How does a binder grip a surface where greasy side chains and charged ones sit side by side? Covering hydrocarbon is favorable, but covering a carboxylate costs it its water, and something must repay that loss. This is the problem posed by our target, a helix-turn-helix transcriptional regulator from Acinetobacter, and our binder is a 119-residue nanobody.

Target sequence: MDKMNKESLANSLMSIVDALSCIVGKNIEVVIHDLTNPNHSIIKILNGHLSGRKEGDSVLNIPDHDLGSIGLLVDQNKNVSNPQVFKGYETKVAGRIFTSSTVIYKDENQQPIFAMCFNADQKILETAKNLLSQLLPRDESLAIEESEHTLQKKIAEIIHFALPQHNILNTKRSKAEKIEIVKVMQTQGLFLVRGGVEAAANALGVTRYTIYNYLEEIKTKPI

Starting nanobody: QVQLQESGGGLVQAGGSLRLSCAASGITISNNAMAWYRQTPGKQRERIAIIFSRGITNYVDSVKGRFTISRDDAKNTMYLQMNSLIPEDTAVYYCNLKTIKDNELLNFWGRGTQVTVSS

Predicted structure:
């Protein structure tokens, strides 16, 4: 009974990895573990060169403090899904850093029987990211000055948009009118930027404290 | 609250034996991984032995064949039998328990027990 189900699961996992073999990048290691044979647990591996591992190798040489590795070898209690999935954790193997995900298949006693592990070499991604950043034609000091100038223009545009145009000269704005203006300012992202609260306070003739009070009222009292 | 208490450390002559114990409270050890670490002054703490929930064990090469990790689930206690001790085994030995909660790895540590091996 359980032998047939275990064999069927193993065949399914092997078929999935075989399907992946031509499409995964060379920076992604894919491993199937038979956890019922921990001394020789690796039954299938793609791109084993990334970790120096091969078929027949053992799960027992685990990295220290590694979530996926511990999860492969402990019986976790009730309230854990089967299969169990760990996503996006860090793995260090052979001096390399990976972003990893692991799927753990368990028997009816919550005992791990198979796992499928994915280890992506993050160094290649970091290198590409750094190269793209260096290709951007920016002087750091000029970018800082341009950013401040652009920010002040954006602040001014949001304030101009939020203030009613028809009521410039003869306006005593009610609290309700000021709150509506602040709501528009918030929708435009004013309060996400440096100097936005001060600019709003100046535009409305109130203190920064009053702007914070209006923002709290918007959260708790939808108009 | 999880607590780990080591005992059994002390002074021993080279070639001798010691047995360390780690009593756990506030958590059941049978469903978790437990490990022994050691640290000498000026060095990083190193894992030397680990035991998993099914009794599967693993050791670093420097202690293989000389040290044996075990546990007694009924007493909620882990052990480290240390044979053929050498002066290089002199260190503070720490008990460690590894558990997974909400898909995160948690580590609990004992206070450590000194083992000194004289030549």
């Amino acid at each position: 009974m359980d032998k047939m189900n275990k064999e069927s699961l193993a065949n399914s996992l092997m078929s999935i990895v075989d399907a992946l073999s031509c499409i995964v990048g060379k920076n992604i290691e894919v491993v199937i573990h038979d956890l019922t044979n921990p001394n020789h647990s690796i039954i299938k591996i793609l791109n084993g060169h990334l970790s120096g591992r091969k078929e027949g190798d053992s799960v027992l040489n685990i990295p220290d403090h590694d979530l996926g590795s511990i999860g492969l070898l402990v019986d976790q209690n009730k309230n854990v899904s089967n299969p169990q999935v760990f996503k996006g954790y860090e793995t260090k193997v052979a001096g390399r850093i990976f972003t990893s995900s692991t799927v753990i298949y368990k028997d009816e006693n919550q005992q791990p029987i198979f796992a499928m592990c994915f280890n992506a070499d993050q160094k290649i991604l970091e290198t590409a990211k750094n190269l793209l950043s260096q290709l951007l034609p920016r002087d750091e000091s000029l970018a800082i000055e341009e950013s401040e100038h652009t920010l002040q223009k954006k602040i001014a545009e949001i304030i101009h948009f939020a203030l009613p145009q028809h009521n410039i000269l003869n306006t005593k704005r009610s609290k309700a009118e000021k709150i509506e203006i602040v709501k528009v300012m918030q929708t435009q992202g004013l309060f996400l930027v440096r100097g936005g609260v001060e600019a709003a306070a100046n535009a409305l003739g109130v203190t920064r404290y009053t702007i914070y009070n209006y923002l709290e009222e918007i959260k708790t009292k939808p108009i | 609250q999880v607590q780990l208490q080591e005992s059994g450390g002390g002074l021993v002559q080279a070639g001798g034996s010691l047995r360390l114990s780690c009593a756990a409270s506030g958590i059941t050890i049978s469903n978790n991984a437990m490990a022994w670490y050691r640290q000498t002054p000026g060095k990083q703490r190193e894992r030397i032995a680990i035991i998993f929930s099914r009794g599967i064990t693993n050791y670093v090469d420097s202690v293989k064949g000389r040290f044996t990790i075990s546990r007694d689930d009924a007493k909620n206690t882990m052990y480290l039998q240390m044979n053929s001790l050498i002066p290089e085994d002199t260190a503070v030995y720490y008990c460690n328990l590894k558990t997974i909660k909400d898909n995160e790895l948690l580590n609990f540590w004992g206070r450590g027990t000194q083992v000194t091996v004289s030549s």

All structures and binding effects here are computed rather than measured, so they may be mistaken. Numbering is sequential along each chain and follows no antibody scheme. Each design is compared with the reference, meaning the best design so far.

Q: The binder's Asn31, in CDR1, only grazes the target's Val74 and Asp75. With N31H, would predicted binding get stronger?

A: No, it would stay about the same, and we keep the reference. His31 rests against target Asp75, which gains a hydrogen bond from binder Ser53 but loses its salt bridge to binder Arg54. These changes may cancel.

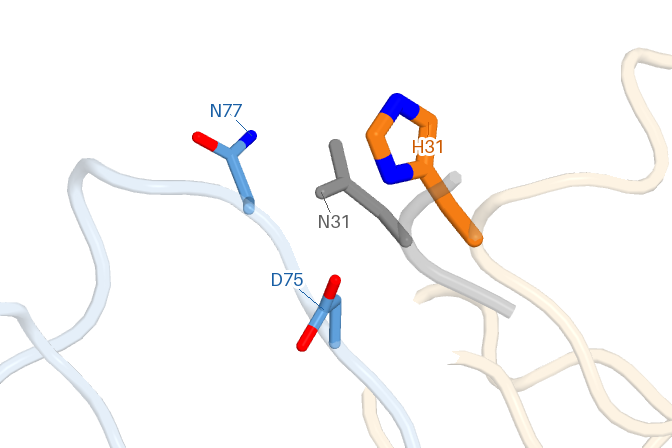
N31H is shown with the old side chain in gray, the new one in orange, and the target's Asp75 and Asn77 in blue. In every panel, a dashed line is a polar contact in that particular model; the description keeps to bonds found in a majority of the models.

Q: Lys98, in the binder's CDR3, forms a salt bridge with target Asp64 and lies against target Ile70. Is the binder worse after K98W?

A: Yes, it is predicted to bind far worse. Tryptophan still reaches Ile70, but the salt bridge goes, the pose shifts, and contacts with target Ile62 are lost. Either the added bulk or the missing charge could be responsible.

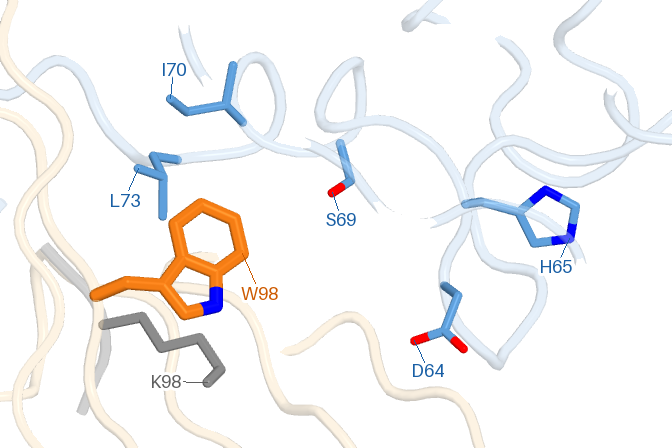
K98W is shown with the target's Asp64, His65 and Ile70.

Q: The binder's Leu106, also in CDR3, has no lasting contact with the target. Is L106Q an upgrade?

A: Yes, it is a predicted upgrade, and this design becomes the reference. Gln106 makes no lasting contact either, so the contacts do not explain the gain.

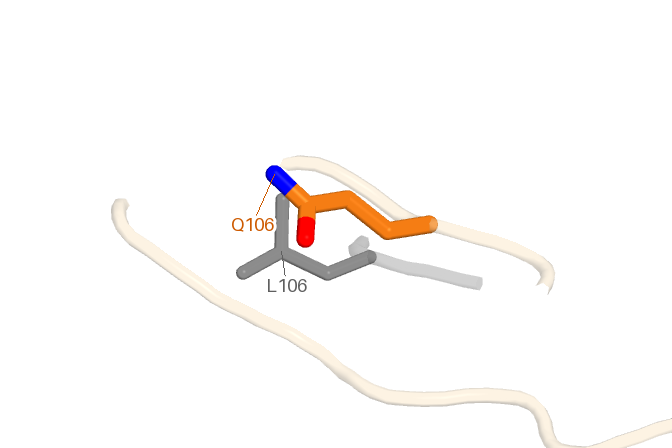
L106Q is shown with no target residue near enough to draw.

Q: In the binder's CDR3, Asn103 leans on target Phe86, Glu104 brushes target Leu67, and Asn107 hydrogen-bonds to target His65. Would N103Q+E104K+N107D strengthen binding?

A: No, computed binding stays about level, and the swaps are dropped. All three contacts persist, and Gln103 hydrogen-bonds to the backbone of target Val85. Two swaps are fairly conservative and the charge reversal sits at the fringe, which may explain the tolerance.

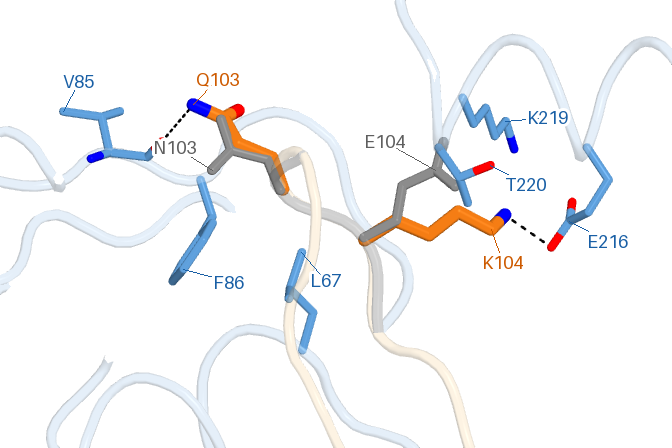
N103Q+E104K is shown near the target's Leu67, Val85 and Phe86, with the old binder overlaid on the new pose.

Q: The binder's Leu105, in CDR3, nestles against the target's His65, Asp66, Leu67 and Ile70. Does L105A make a worse binder?

A: Yes, the prediction is much worse. Alanine keeps only Ile70, and the pose shifts, costing binder Ser53 some of its contacts. Leucine probably fills a space that a lone methyl group cannot.

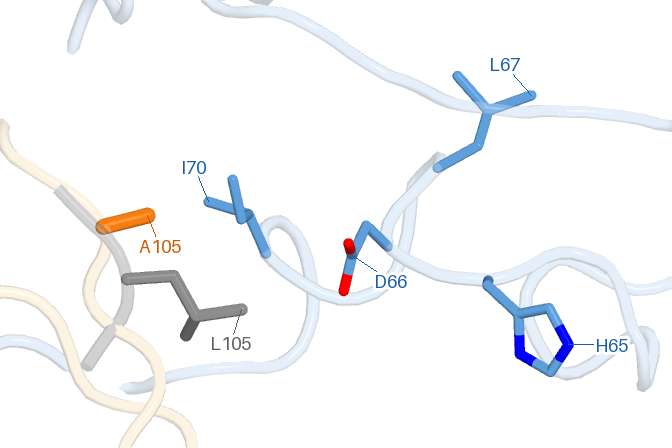
L105A is shown with the target's His65, Asp66, Leu67 and Ile70.

Q: Asn32, in the binder's CDR1, makes only glancing contact with target Val74. Is N32L an upgrade over the reference?

A: No, it is a large predicted downgrade. Leu32 finds no stable partner, and in the shifted pose binder Ser53 loses its hold on the target's Val74 and Asp75. Perhaps the asparagine supports the local loop shape, since its own contact seems too slight to explain the loss.

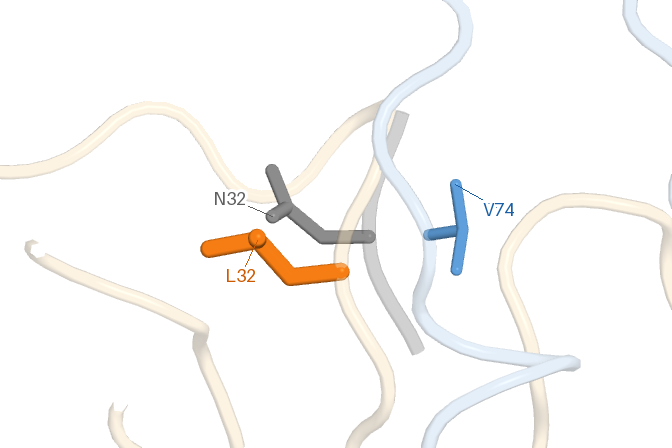
N32L is shown beside the target's Val74.

Q: The binder's Ser53, in CDR2, fits against the target's Val74 and Asp75 and hydrogen-bonds to the target backbone at Leu73 and Asp75. If the binder carried S53A, would binding get stronger?

A: No, it is expected to weaken sharply. Ala53 has no lasting contact, the pose shifts, and CDR3 loses contacts with the target's His65 and Leu67. The swap removes just a hydroxyl, which suggests that this group helps position the whole binder.

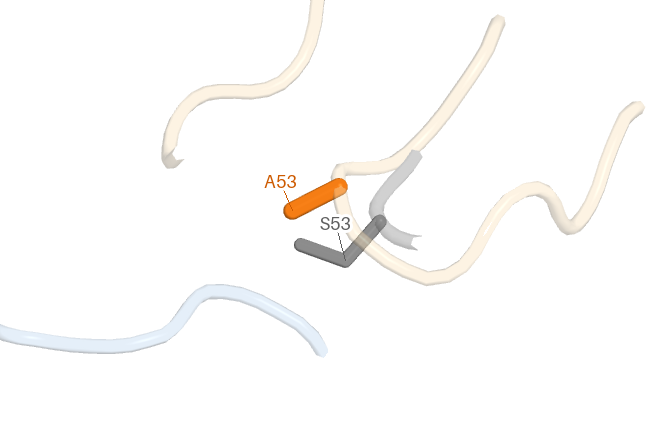
S53A is shown with the old binder overlaid on the new pose and no target residue near enough to draw.

Q: Binder Asn31 now hydrogen-bonds to the backbone of target Asp75. Binder Asn58, in CDR2, touches target Leu60 and bonds to its backbone, while binder Ile100, in CDR3, sits against the target's Leu67, Ile70 and Phe86. Is binding worse after N31K+N58I+I100E?

A: Yes, it is predicted to be far worse, and no reliable pose emerges. Putting a carboxylate among nonpolar side chains is a plausible cause, but we cannot separate the three swaps.

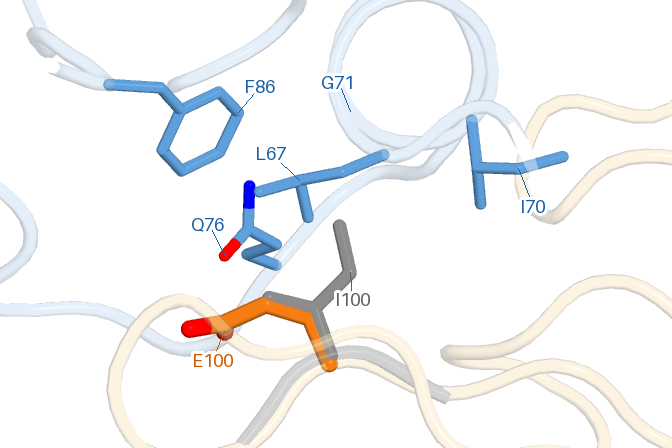
I100E is overlaid on the earlier design's pose, near the target's Leu67, Ile70 and Phe86.

Q: Binder Ser53 holds the target from Leu73 to Asp75, binder Lys98 touches target Ile70, and binder Leu105 covers that residue and the target's His65 to Leu67. Is S53L+K98R+L105H an upgrade?

A: No, it is a steep computed downgrade, with no trustworthy pose to inspect. The design alters two positions that were sensitive to alanine, so losing the hydroxyl or the leucine may contribute. Arginine's own effect is unknown.

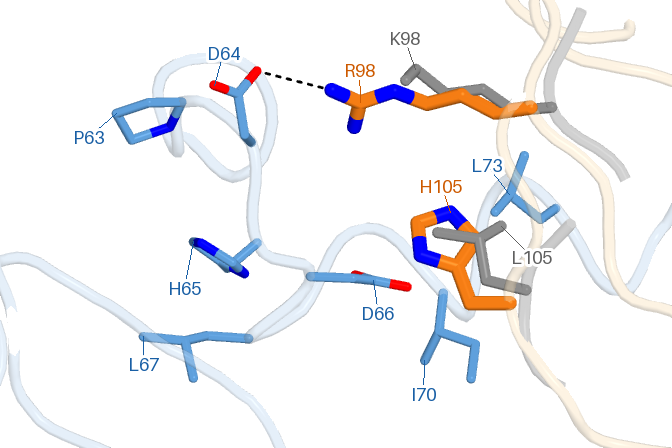
K98R+L105H is shown with the target's Asp64, His65, Leu67 and Ile70.

Q: Phe52, in the binder's CDR2, lies against the target's Leu60 and Leu73. Would F52Y strengthen binding?

A: Yes, predicted binding improves, and F52Y joins L106Q in the reference. The ring stays on Leu73, and the tyrosine hydrogen-bonds to target His65. A ring with a polar tip seems to suit this border between greasy and polar surface, even though the binder's framework residues Tyr37 and Arg47 give up contacts.

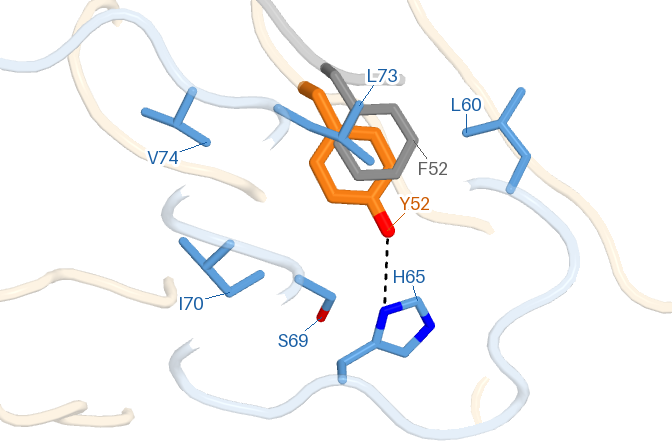
F52Y is shown with the target's Leu60, His65 and Leu73.

Q: The binder's Ile100 now touches the target's Leu67, Ile70, Gln76 and Phe86. Is the binder worse after I100H?

A: Yes, modelled binding is much worse. Of those partners histidine keeps only Phe86, and it picks up target Leu73 as the pose shifts. A flat, polar ring probably fits this largely hydrophobic patch less well than branched hydrocarbon.

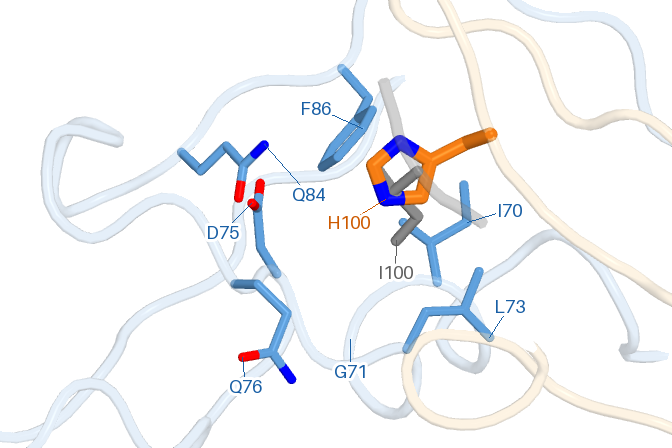
I100H is shown with the target's Ile70, Leu73, Gln76 and Phe86.

Q: Binder Ser53 still bonds to the target backbone, its CDR2 neighbor Arg54 forms a salt bridge with target Asp75, and binder Glu104 skims target Leu67. Is S53Q+R54K+E104V an upgrade?

A: No, it is a major predicted downgrade, and the binder adopts a different pose. Gln53 touches the target's Leu73 and Val74 without serine's hydrogen bonds, Lys54 trades the salt bridge for a hydrogen bond to target Gln111, and Val104 grazes target Lys219. Losing the grip around Asp75 may be the cause, though no single swap can be blamed.

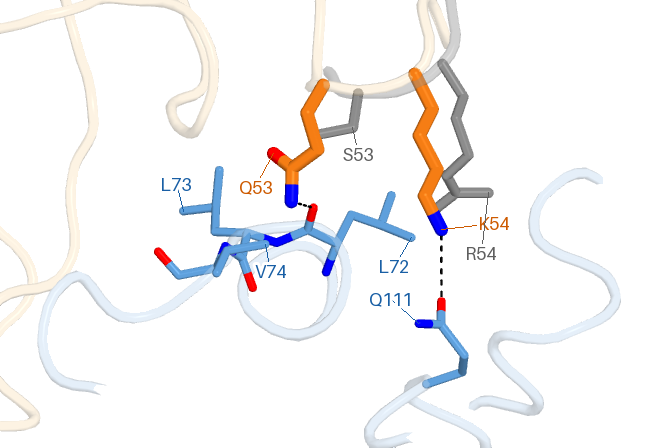
S53Q+R54K is shown near the target's Leu73, Val74 and Gln111, with the old binder overlaid on the new pose.

Q: Ser30, in the binder's CDR1, just reaches target Asp75. In CDR2, Ile56 rests on target Leu60 and Asn58 hydrogen-bonds to that leucine's backbone. Would S30D+I56V+N58F make binding stronger?

A: No, it is predicted to weaken greatly. In a shifted pose, Asp30 has no lasting contact, Val56 meets target Pro38, and Phe58 lies on the target's Leu60 and Asn61 without the hydrogen bond. That lost bond could matter, as could repulsion between binder Asp30 and target Asp75.

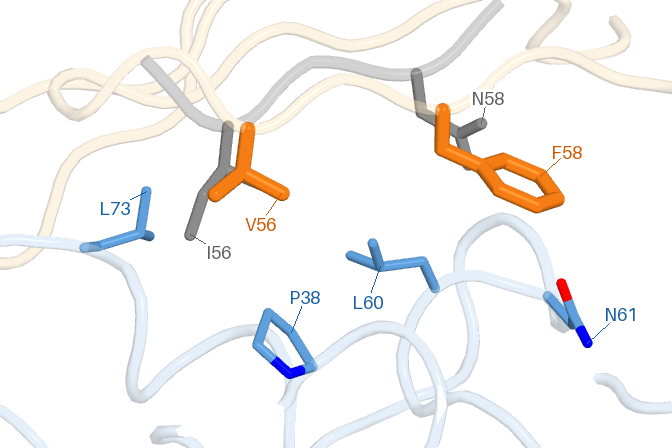
I56V+N58F is shown with the target's Pro38, Leu60 and Asn61.

Q: Binder Asn58 bonds to the backbone of target Leu60, while Lys101 and Asn107, in CDR3, have no settled contact in this reference. Does N58K+K101V+N107Q make a worse binder?

A: No, it is predicted to bind better, and all three swaps enter the reference. Lys58 hydrogen-bonds to the target backbone at Leu60 and Ile62 and forms a salt bridge with target Asp64, as does binder Arg47. Val101 grazes target Lys175, binder Asp102 settles against that lysine, and Gln107 stays unengaged. A long, positive side chain at 58 plausibly suits the carbonyls and acid there, but the credit belongs to the set.

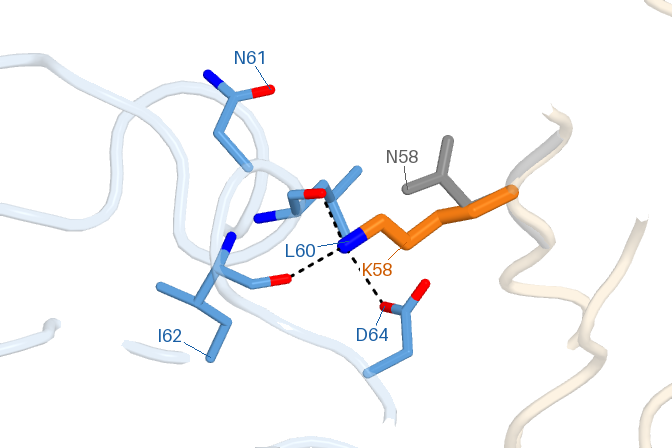
N58K is shown near the target's Leu60, Ile62 and Asp64, with the old binder overlaid on the new pose.

Q: The binder's Tyr52 now hydrogen-bonds to target Asp64 and lies on target Leu73. Is Y52R an upgrade?

A: No, it is a severe predicted downgrade, with no dependable pose. Both phenylalanine and tyrosine cover Leu73, so the ring probably matters more than another positive charge near an acid that already has partners.

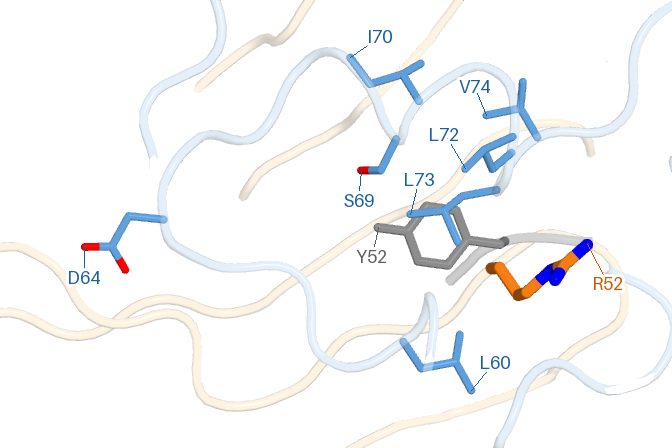
Y52R is shown with the target's Leu60, Asp64 and Leu73.

The best design overall carries F52Y+N58K+K101V+L106Q+N107Q and is predicted to bind far better than the starting nanobody, with a confidently modelled interface.

Its sequence: QVQLQESGGGLVQAGGSLRLSCAASGITISNNAMAWYRQTPGKQRERIAIIYSRGITKYVDSVKGRFTISRDDAKNTMYLQMNSLIPEDTAVYYCNLKTIVDNELQQFWGRGTQVTVSS

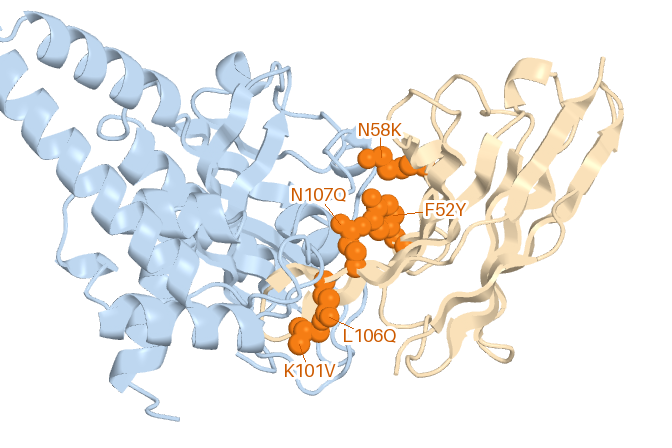
The whole final complex is shown with the target in pale blue, the binder in pale orange, and side chains that differ from the start as orange spheres.

So what does this target want? On its greasy surface, the predictions favor branched hydrocarbon at binder positions 100 and 105, which together cover the target's Leu67, Ile70 and Phe86. They also favor an aromatic ring at binder position 52 against target Leu73, preferably tyrosine.

For the polar surface, they favor serine at binder position 53, bonded to the target backbone, and positive partners for the target's acids: binder Arg54 for Asp75, and binder Arg47 and Lys58 for Asp64, although none of those three is tested alone. They also favor keeping the binder's Asn32 and Lys98 and placing glutamine at 106, despite little or no direct contact. What they warn against is removing the hydroxyl at 53, shortening 105, putting polar groups at 100 or tryptophan at 98, and trading the ring at 52 for a charge.